An antibody that approaches this site on a MarR family DNA-binding transcriptional regulator has to match a chemically mixed surface. An exposed proline- and glycine-containing loop offers mainly backbone and small nonpolar patches, while the neighboring helices and strands present arginines and a lysine interspersed with acidic side chains. Every outcome here comes from calculations on predicted structures, and no affinity has been measured.

The target sequence is: MSDASLSGWMRALVGYVRSGEPDLTNRQMALLMIVYLTPGPHTVRGLARVLGVSKPVVTRALNTLGALGYLRRERDQDDRRNVFVVRTSSGADFLEGFKRNIRGSERGGDRDPDRRPALGQLAHAHR

The starting antibody Fv is: VH: EVQLVQSGAEVKKPGESLKISCKGSGYSSIYSIDGWVRQMPGKGLEWMGIIELDDSVKRYSPSFQGQVTISADKSISTAYLQWSSLKASDTAMYYCARWGIIGDPGPFWGQGTLVTVSS VL: DIQMTQSPSSLSASVGDRVTITCRASQSIYSLINWYQQKPGKAPKLLIYATDSLASGVPSRFSGSGSGTDFTLTISSLQPEDFATYYCQQDMTVPYTFGQGTKVEVK

Predicted structure:
């Protein structure tokens, strides 16, 4: 892994921490990204398998993400044993803000960190 | 390297049944999602449905609900698309696409299966 | 169901041209749109996901923009290998509908 890649990741994380957005655990962030960046259906059972954790661990993460408005749960009408995890406008906005922060970290060279947008706060000046 | 190999081209008569397959190789994920896409001659892409291979949880486009059956056998990394009674309007190219959850976000595509239904 | 309407249905262009293809969703899909390239006799190839994220190995001359209902695929300087048909697809909710396609042809 090049120093540029690791430094870029560091800058993205620092920008995220500085944004004032909720500080998601790695597990919560991974779960959120899977739901938004891969096709469905997303079920509690499937997400537990992907993350290598128990269903109760996924449910706890979904409770937190749900309380933040970033995900929602729906029961599968065709098989009530399945609980689908579905996207929301707030979750999409949060990840758009996070994506902007990643892009800011990839530019390098720019010596004005206050120009970086806050996660979840699209197109805001932050000086 | 992940590869998806679809079953060979089919020439059928209306009313016949058909089951085509999409087999993955070089794929070690225990969580796989397979999608099916139809492309009629000279036309665009149509999303047919999707299946999660481990638990066989599936969703269909309303246009294809009741017209086809999507199924899977996870033990051989294979998804299937099946008709109980083909129509001439089923003449098309059928693609499968399969996703890994982590890594390259692009789907892996099968080569397509041409289905020709004519009297 | 969410309908995806692409414009134009076809266009003629020369190598070096800037090409812009638009896609309109019948309701908000936020940023959950994909763009695909398809050449004759080949499976589609993912170019862009989540509005503006380039898929692995896709040249930087491809870019995406938009939000809500209106989205754009841009090729900044068309190359010979870019003559193909392009499709948008929403992946906000099932069914994950495609646009009808835009054929980019040699002028």
């Amino acid at each position: 892994m090049s120093d540029a890649s690791l430094s870029g990741w560091m800058r993205a994380l620092v920008g995220y921490v500085r944004s004032g957005e909720p500080d998601l655990t790695n597990r919560q962030m991974a779960l959120l990204m899977i739901v938004y960046l891969t096709p469905g259906p997303h079920t509690v059972r499937g997400l537990a398998r992907v993350l290598g954790v128990s269903k109760p661990v996924v449910t706890r993460a979904l409770n937190t993400l749900g309380a933040l408005g970033y995900l929602r749960r729906e029961r599968d009408q065709d098989d009530r044993r399945n609980v689908f995890v579905v996207r929301t406008s707030s979750g999409a906005d949060f990840l758009e803000g996070f994506k902007r922060n990643i892009r800011g970290s990839e530019r390098g060279g720019d010596r004005d960190p206050d120009r970086r947008p806050a996660l979840g706060q699209l197109a805001h000046a932050h000086r | 390297e992940v590869q998806l190999v679809q079953s060979g081209a089919e020439v059928k008569k209306p009313g016949e049944s058909l089951k085509i397959s999409c087999k993955g190789s070089g794929y070690s994920s225990i969580y796989s999602i397979d999608g099916w896409v139809r492309q009629m001659p000279g036309k665009g892409l149509e999303w047919m449905g999707i299946i999660e291979l481990d638990d066989s949880v599936k969703r269909y486009s309303p246009s294809f609900q009741g017209q086809v059956t999507i199924s899977a056998d996870k033990s051989i990394s294979t998804a299937y698309l099946q008709w109980s009674s083909l129509k001439a309007s089923d003449t098309a190219m059928y693609y499968c696409a399969r996703w890994g959850i982590i890594g390259d976000p692009g789907p892996f595509w099968g080569q397509g299966t041409l289905v020709t239904v004519s009297s | 169901d969410i309908q995806m309407t692409q414009s134009p249905s076809s266009l003629s262009a020369s190598v070096g041209d800037r090409v812009t293809i638009t896609c309109r969703a019948s309701q908000s899909i936020y940023s959950l749109i994909n763009w695909y390239q398809q050449k004759p006799g080949k499976a589609p190839k993912l170019l862009i996901y989540a509005t503006d994220s380039l898929a692995s190995g896709v040249p930087s001359r491809f870019s995406g923009s938009g939000s809500g209902t209106d989205f754009t695929l841009t090729i900044s300087s068309l190359q010979p290998e870019d003559f193909a048909t392009y499709y948008c697809q929403q992946d906000m909710t099932v069914p994950y509908t495609f646009g009808q396609g835009t054929k980019v042809e040699v002028k």

Numbering is sequential along each chain. Antibody residues are marked HC (heavy chain) or LC (light chain), and unmarked residues belong to the target. In the starting model, HC covers the P39–P41 loop and brings aspartates to R45 and R49, while LC reaches R87 and the helix carrying K99 and R103. Each design is compared with the working design, the best obtained up to that point.

HC I33T, in CDR-H1, outperforms the starting antibody in silico by a wide margin. The isoleucine only grazes P39 and G40, whereas the threonine settles against G40. The binding mode adjusts, with LC Y96 moving its backbone hydrogen bond from G40 to P39 and resting against that proline. A smaller, more polar side chain plausibly lets the exposed loop seat more closely. This variant becomes the working design.

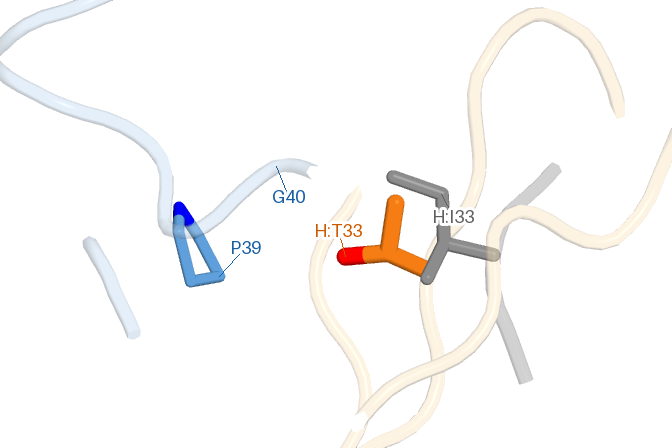
HC I33T beside P39 and G40, with the old side chain in gray, the new one in orange and target residues in blue. The close-ups each come from a single predicted structure, whose polar contacts are dashed; the text counts only contacts that most of the models share.

HC D104Y, in CDR-H3, is computed to be strongly unfavorable and is dropped. The aspartate has no persistent contact with the target, and the tyrosine variant cannot be placed reliably in a complex, so the contacts do not explain the loss.

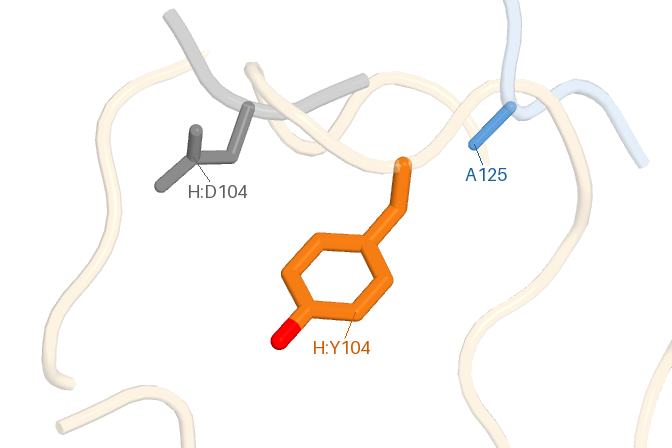
HC D104Y overlaid on the earlier design's pose, with A125 drawn.

HC I50F, in CDR-H2, is predicted to destabilize the complex severely. The isoleucine lies against P39 and G40, but with phenylalanine no dependable binding mode emerges. A rigid aromatic ring may be too large for the space beside this loop, and the isoleucine stays.

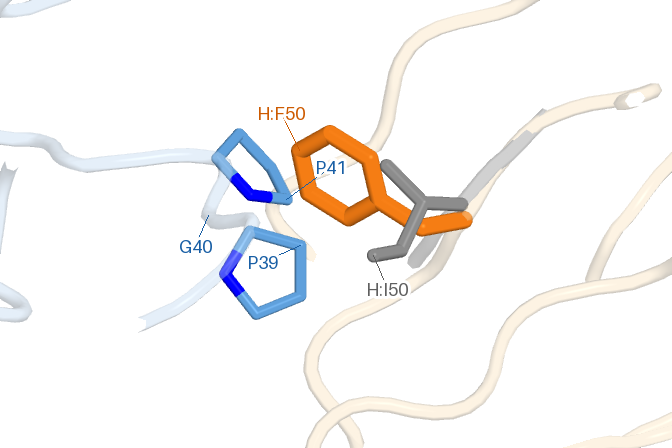
HC I50F overlaid on the earlier design's pose, near P39, G40 and P41.

LC M92F, in CDR-L3, underperforms the working design in silico. The methionine touches T88, and the phenylalanine reaches both R87 and T88, but the antibody repositions. HC D55 gains a hydrogen bond to T43 while losing its salt bridge to R49, HC Y31 loses its hold on P41 and G46, and HC K74 comes near the similarly charged R45. These distant changes may outweigh the added local contact. The mutation is not kept.

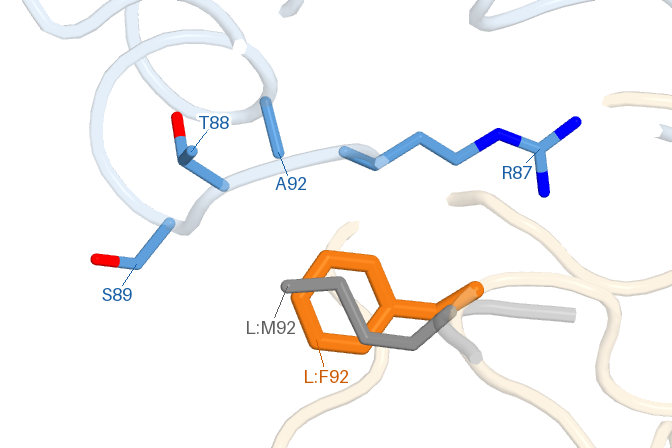
LC M92F with R87, T88, S89 and A92.

HC G100A, in CDR-H3, is predicted to boost binding. Neither residue makes a lasting contact with the target, yet HC T33 now meets P39 and hydrogen bonds to the G40 backbone, and the HC I30 backbone bonds to R49. Alanine permits fewer backbone conformations than glycine, so it may steady CDR-H3 and help its neighbors engage. The working design is now HC I33T/G100A.

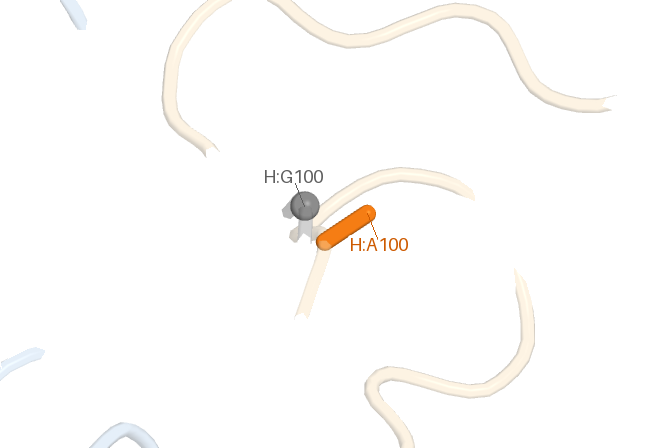
HC G100A, with no target residue near enough to be drawn.

LC M92F, tested on this new background, leaves predicted binding about the same. The ring contacts R87 and T88 where methionine contacts T88 and S89, and HC I30 loses touch with V50. The earlier repositioning does not recur, which suggests that the cost of the ring depends on the rest of the antibody. Methionine is retained.

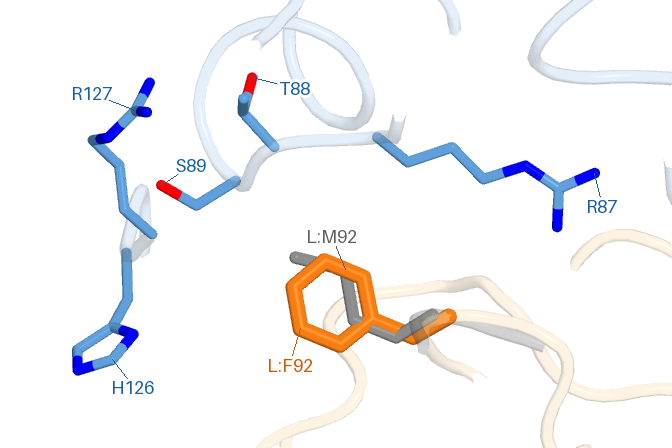
LC M92F with R87, T88, S89, H126 and R127.

HC D104Y, also repeated with HC A100 present, is computed to be neutral and is not adopted. Neither side chain engages the target consistently, although the bond from the HC I30 backbone to R49 disappears. A steadier CDR-H3 might tolerate a substitution that the glycine-containing version does not, but the contacts cannot establish this.

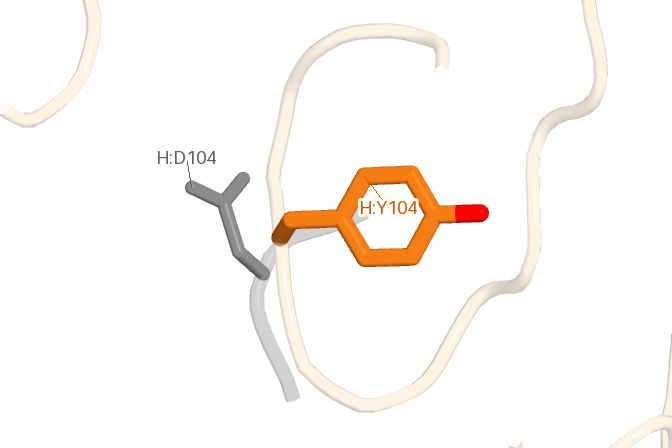
HC D104Y, with no target residue within drawing range.

LC V94P, in CDR-L3, is expected to hurt substantially. Neither valine nor proline has a stable target contact, but the antibody changes position, and HC T33 loses P39 and G40 while HC I30 loses R49. Proline restricts the backbone and removes an amide hydrogen, so it may reshape CDR-L3 enough to disturb the adjoining HC surface. The valine remains.

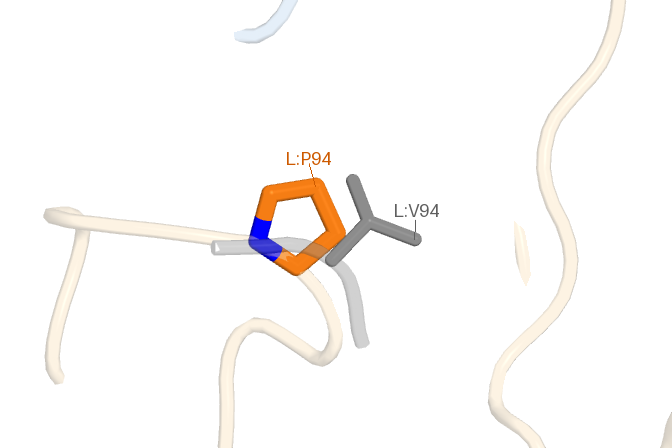
LC V94P, with no target residue close enough to show.

LC D52E, in CDR-L2, is predicted to diminish binding sharply and is rejected. The aspartate forms salt bridges with K99 and R103 and a backbone hydrogen bond to R103. Glutamate loses these while remaining near the negatively charged E96. The complex also rearranges, separating LC S53 from R103 and LC L32 from R87. Since the charge is unchanged, the likely cause is the extra methylene, which misplaces the carboxylate.

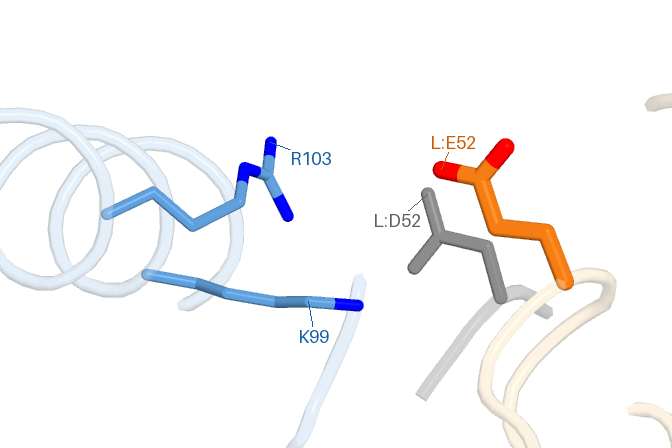
LC D52E beside K99 and R103.

For HC D55S, in CDR-H2, the computed effect is unfavorable. The aspartate lies against R45 and pairs with both R45 and R49, whereas serine maintains no target contact. The salt bridge from HC R59 to E74 is also lost. A short neutral hydroxyl appears to be a poor substitute for a carboxylate beside these arginines, and the aspartate is kept.

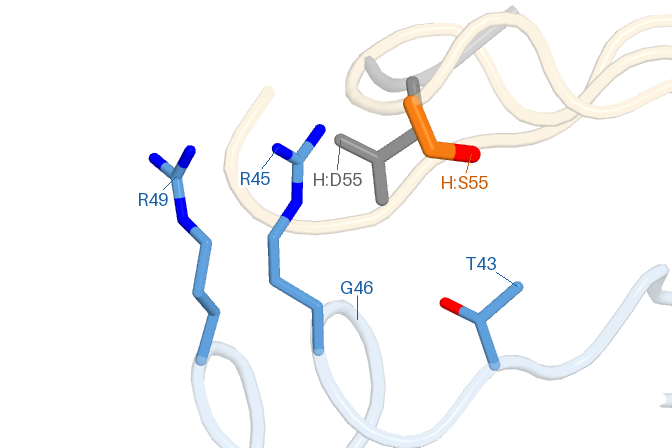
HC D55S with T43, R45, G46 and R49.

HC E52P, also in CDR-H2, underperforms by a wide margin in silico. It exchanges a salt bridge with R49 for contact with P41, and the antibody sits differently. HC I30 loses R49 and V50, HC Y31 leaves H42, and HC K74 approaches the positive charge of R49. A new bond from HC D55 to T43 does not appear to compensate. Proline may distort the CDR backbone, and the mutation is discarded.

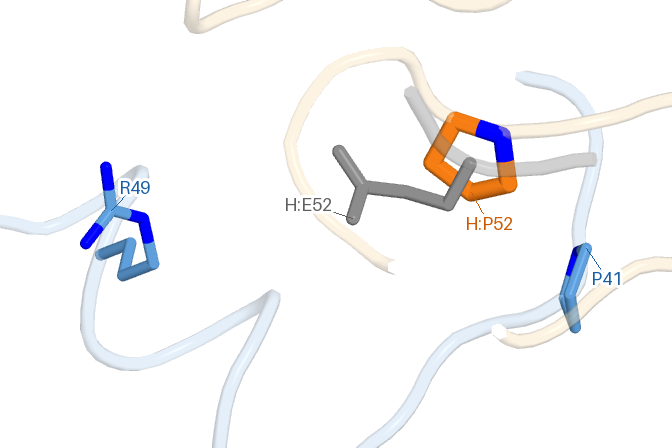
HC E52P near P41 and R49.

LC Q27E, in CDR-L1, is expected neither to help nor to hurt. Both side chains lack a sustained target contact, so the added charge has no regular partner. The HC I30 backbone bond to R49 is lost without evident cost. The working design is unchanged.

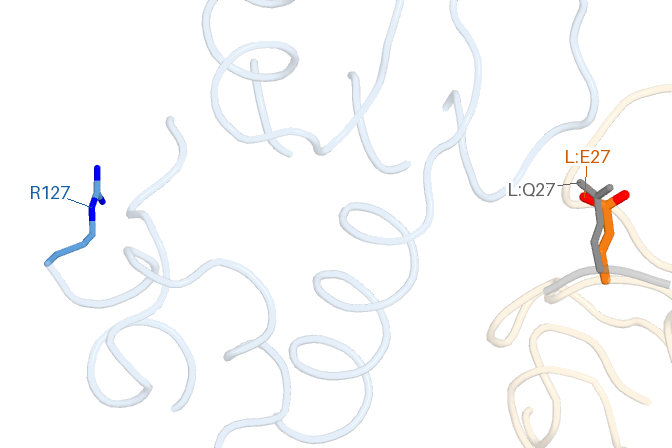
LC Q27E with R127.

LC Y30S, in the same CDR, is predicted to stabilize the complex. Tyrosine rests on A92, whereas serine contacts S89 and hydrogen bonds to D93, and LC M92 gains contact with R87. A small hydroxyl side chain seems better suited to this polar end of the helix than a bulky ring. The improvement comes even though HC I30 loses R49 and V50 and HC D55 loses its salt bridge to R45. LC Y30S joins HC I33T/G100A in the working design.

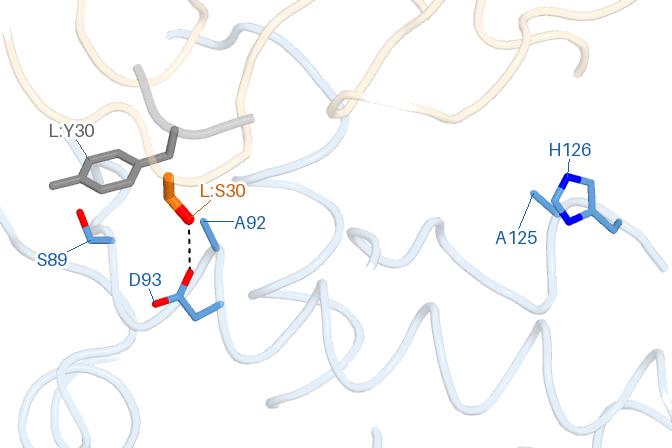
LC Y30S with S89, A92, D93, A125 and H126.

HC E52I performs on a par with the working design in silico and is not carried forward. Isoleucine gives up the R49 salt bridge and lies against G40 and P41, while HC D55 switches from R49 to R45 and HC K74 nears R49. The added nonpolar contact may offset the missing charge. Because both isoleucine and proline remove that salt bridge, the proline result more likely reflects backbone restriction than charge loss alone.

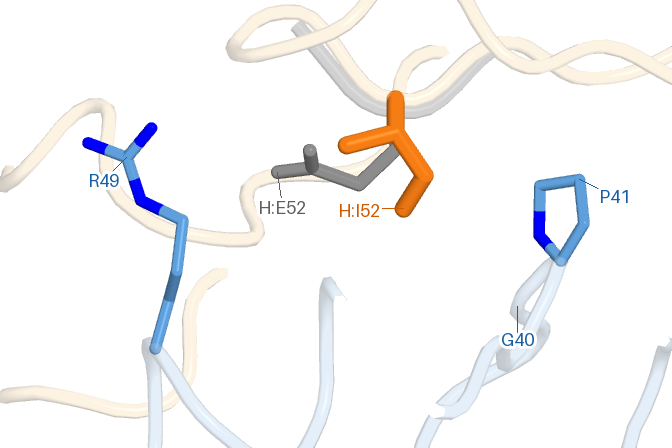
HC E52I beside G40, P41 and R49.

LC M92D is computed to be highly unfavorable. Methionine spans R87, T88 and S89, while the aspartate variant yields no trustworthy model of the complex. Despite the nearby arginine, the position seems to need nonpolar bulk, which phenylalanine also supplies and a short carboxylate does not. The methionine stays.

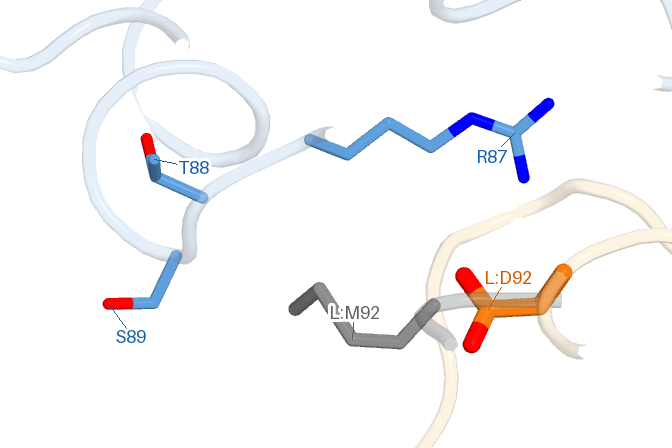
LC M92D with R87, T88 and S89.

HC I30K, in CDR-H1, makes no appreciable difference to predicted binding. Neither residue holds a target contact on this background. The antibody moves, and HC Y31 trades its H42 hydrogen bond and G46 contact for contact with R49, while HC W99 reaches H126. These changes apparently balance, and the mutation is set aside.

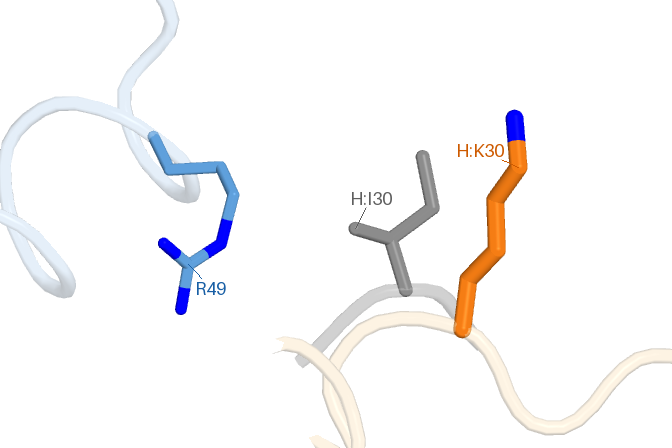
HC I30K near R49.

With HC Y31F, at the adjacent position, the computed outcome is essentially unchanged. Tyrosine hydrogen bonds to H42 and lies against H42, G46 and V50. Phenylalanine lacks the hydroxyl and instead contacts R49 and V50, suggesting that the ring can compensate for the lost bond by finding another surface. The tyrosine is retained.

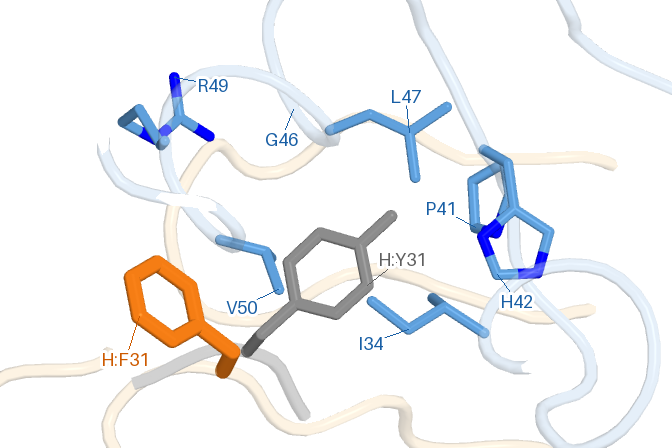
HC Y31F among I34, P41, H42, G46, L47, R49 and V50.

The best design overall combines HC I33T/G100A with LC Y30S. It far outperforms the starting antibody in silico, and its interface is modelled with confidence. Its sequence is: VH: EVQLVQSGAEVKKPGESLKISCKGSGYSSIYSTDGWVRQMPGKGLEWMGIIELDDSVKRYSPSFQGQVTISADKSISTAYLQWSSLKASDTAMYYCARWAIIGDPGPFWGQGTLVTVSS VL: DIQMTQSPSSLSASVGDRVTITCRASQSISSLINWYQQKPGKAPKLLIYATDSLASGVPSRFSGSGSGTDFTLTISSLQPEDFATYYCQQDMTVPYTFGQGTKVEVK

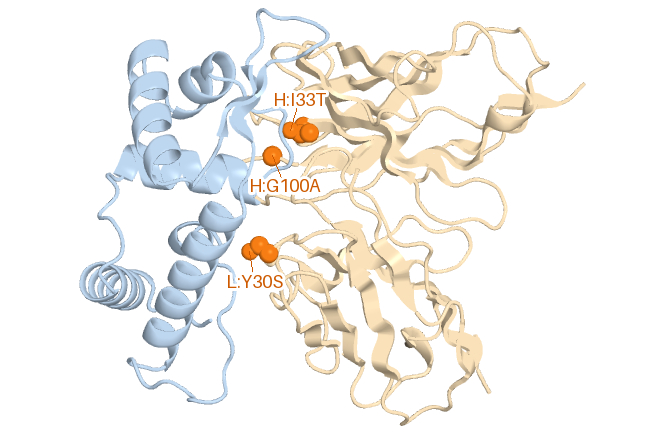
The whole final complex, with the target in pale blue, the antibody in pale orange and side chains that differ from the start as orange spheres.

The predictions favor a close fit around the P39–P41 loop, with a small polar threonine at HC 33, an aliphatic residue at HC 50 and alanine rather than glycine at HC 100. HC V57, HC R59, HC W99 and LC Y96 also line this loop, although none is varied here. Either tyrosine or phenylalanine serves at HC 31, against V50. Toward R45 and R49, the models favor aspartate at HC 55, alongside the untested HC D54, while HC 52 accepts glutamate or isoleucine.

On the LC side, the predictions favor a short carboxylate at LC 52 for K99 and R103, a small hydrogen bond donor at LC 30 for D93, and a sizable nonpolar residue, preferably methionine, at LC 92 against R87–S89. The untested LC D91 supplies a salt bridge to R87. The calculations argue against phenylalanine at HC 50, serine at HC 55, glutamate at LC 52, aspartate at LC 92 and proline at HC 52 or LC 94. Tyrosine at HC 104 and phenylalanine at LC 92 are neutral at best, with computed costs that depend on the surrounding sequence.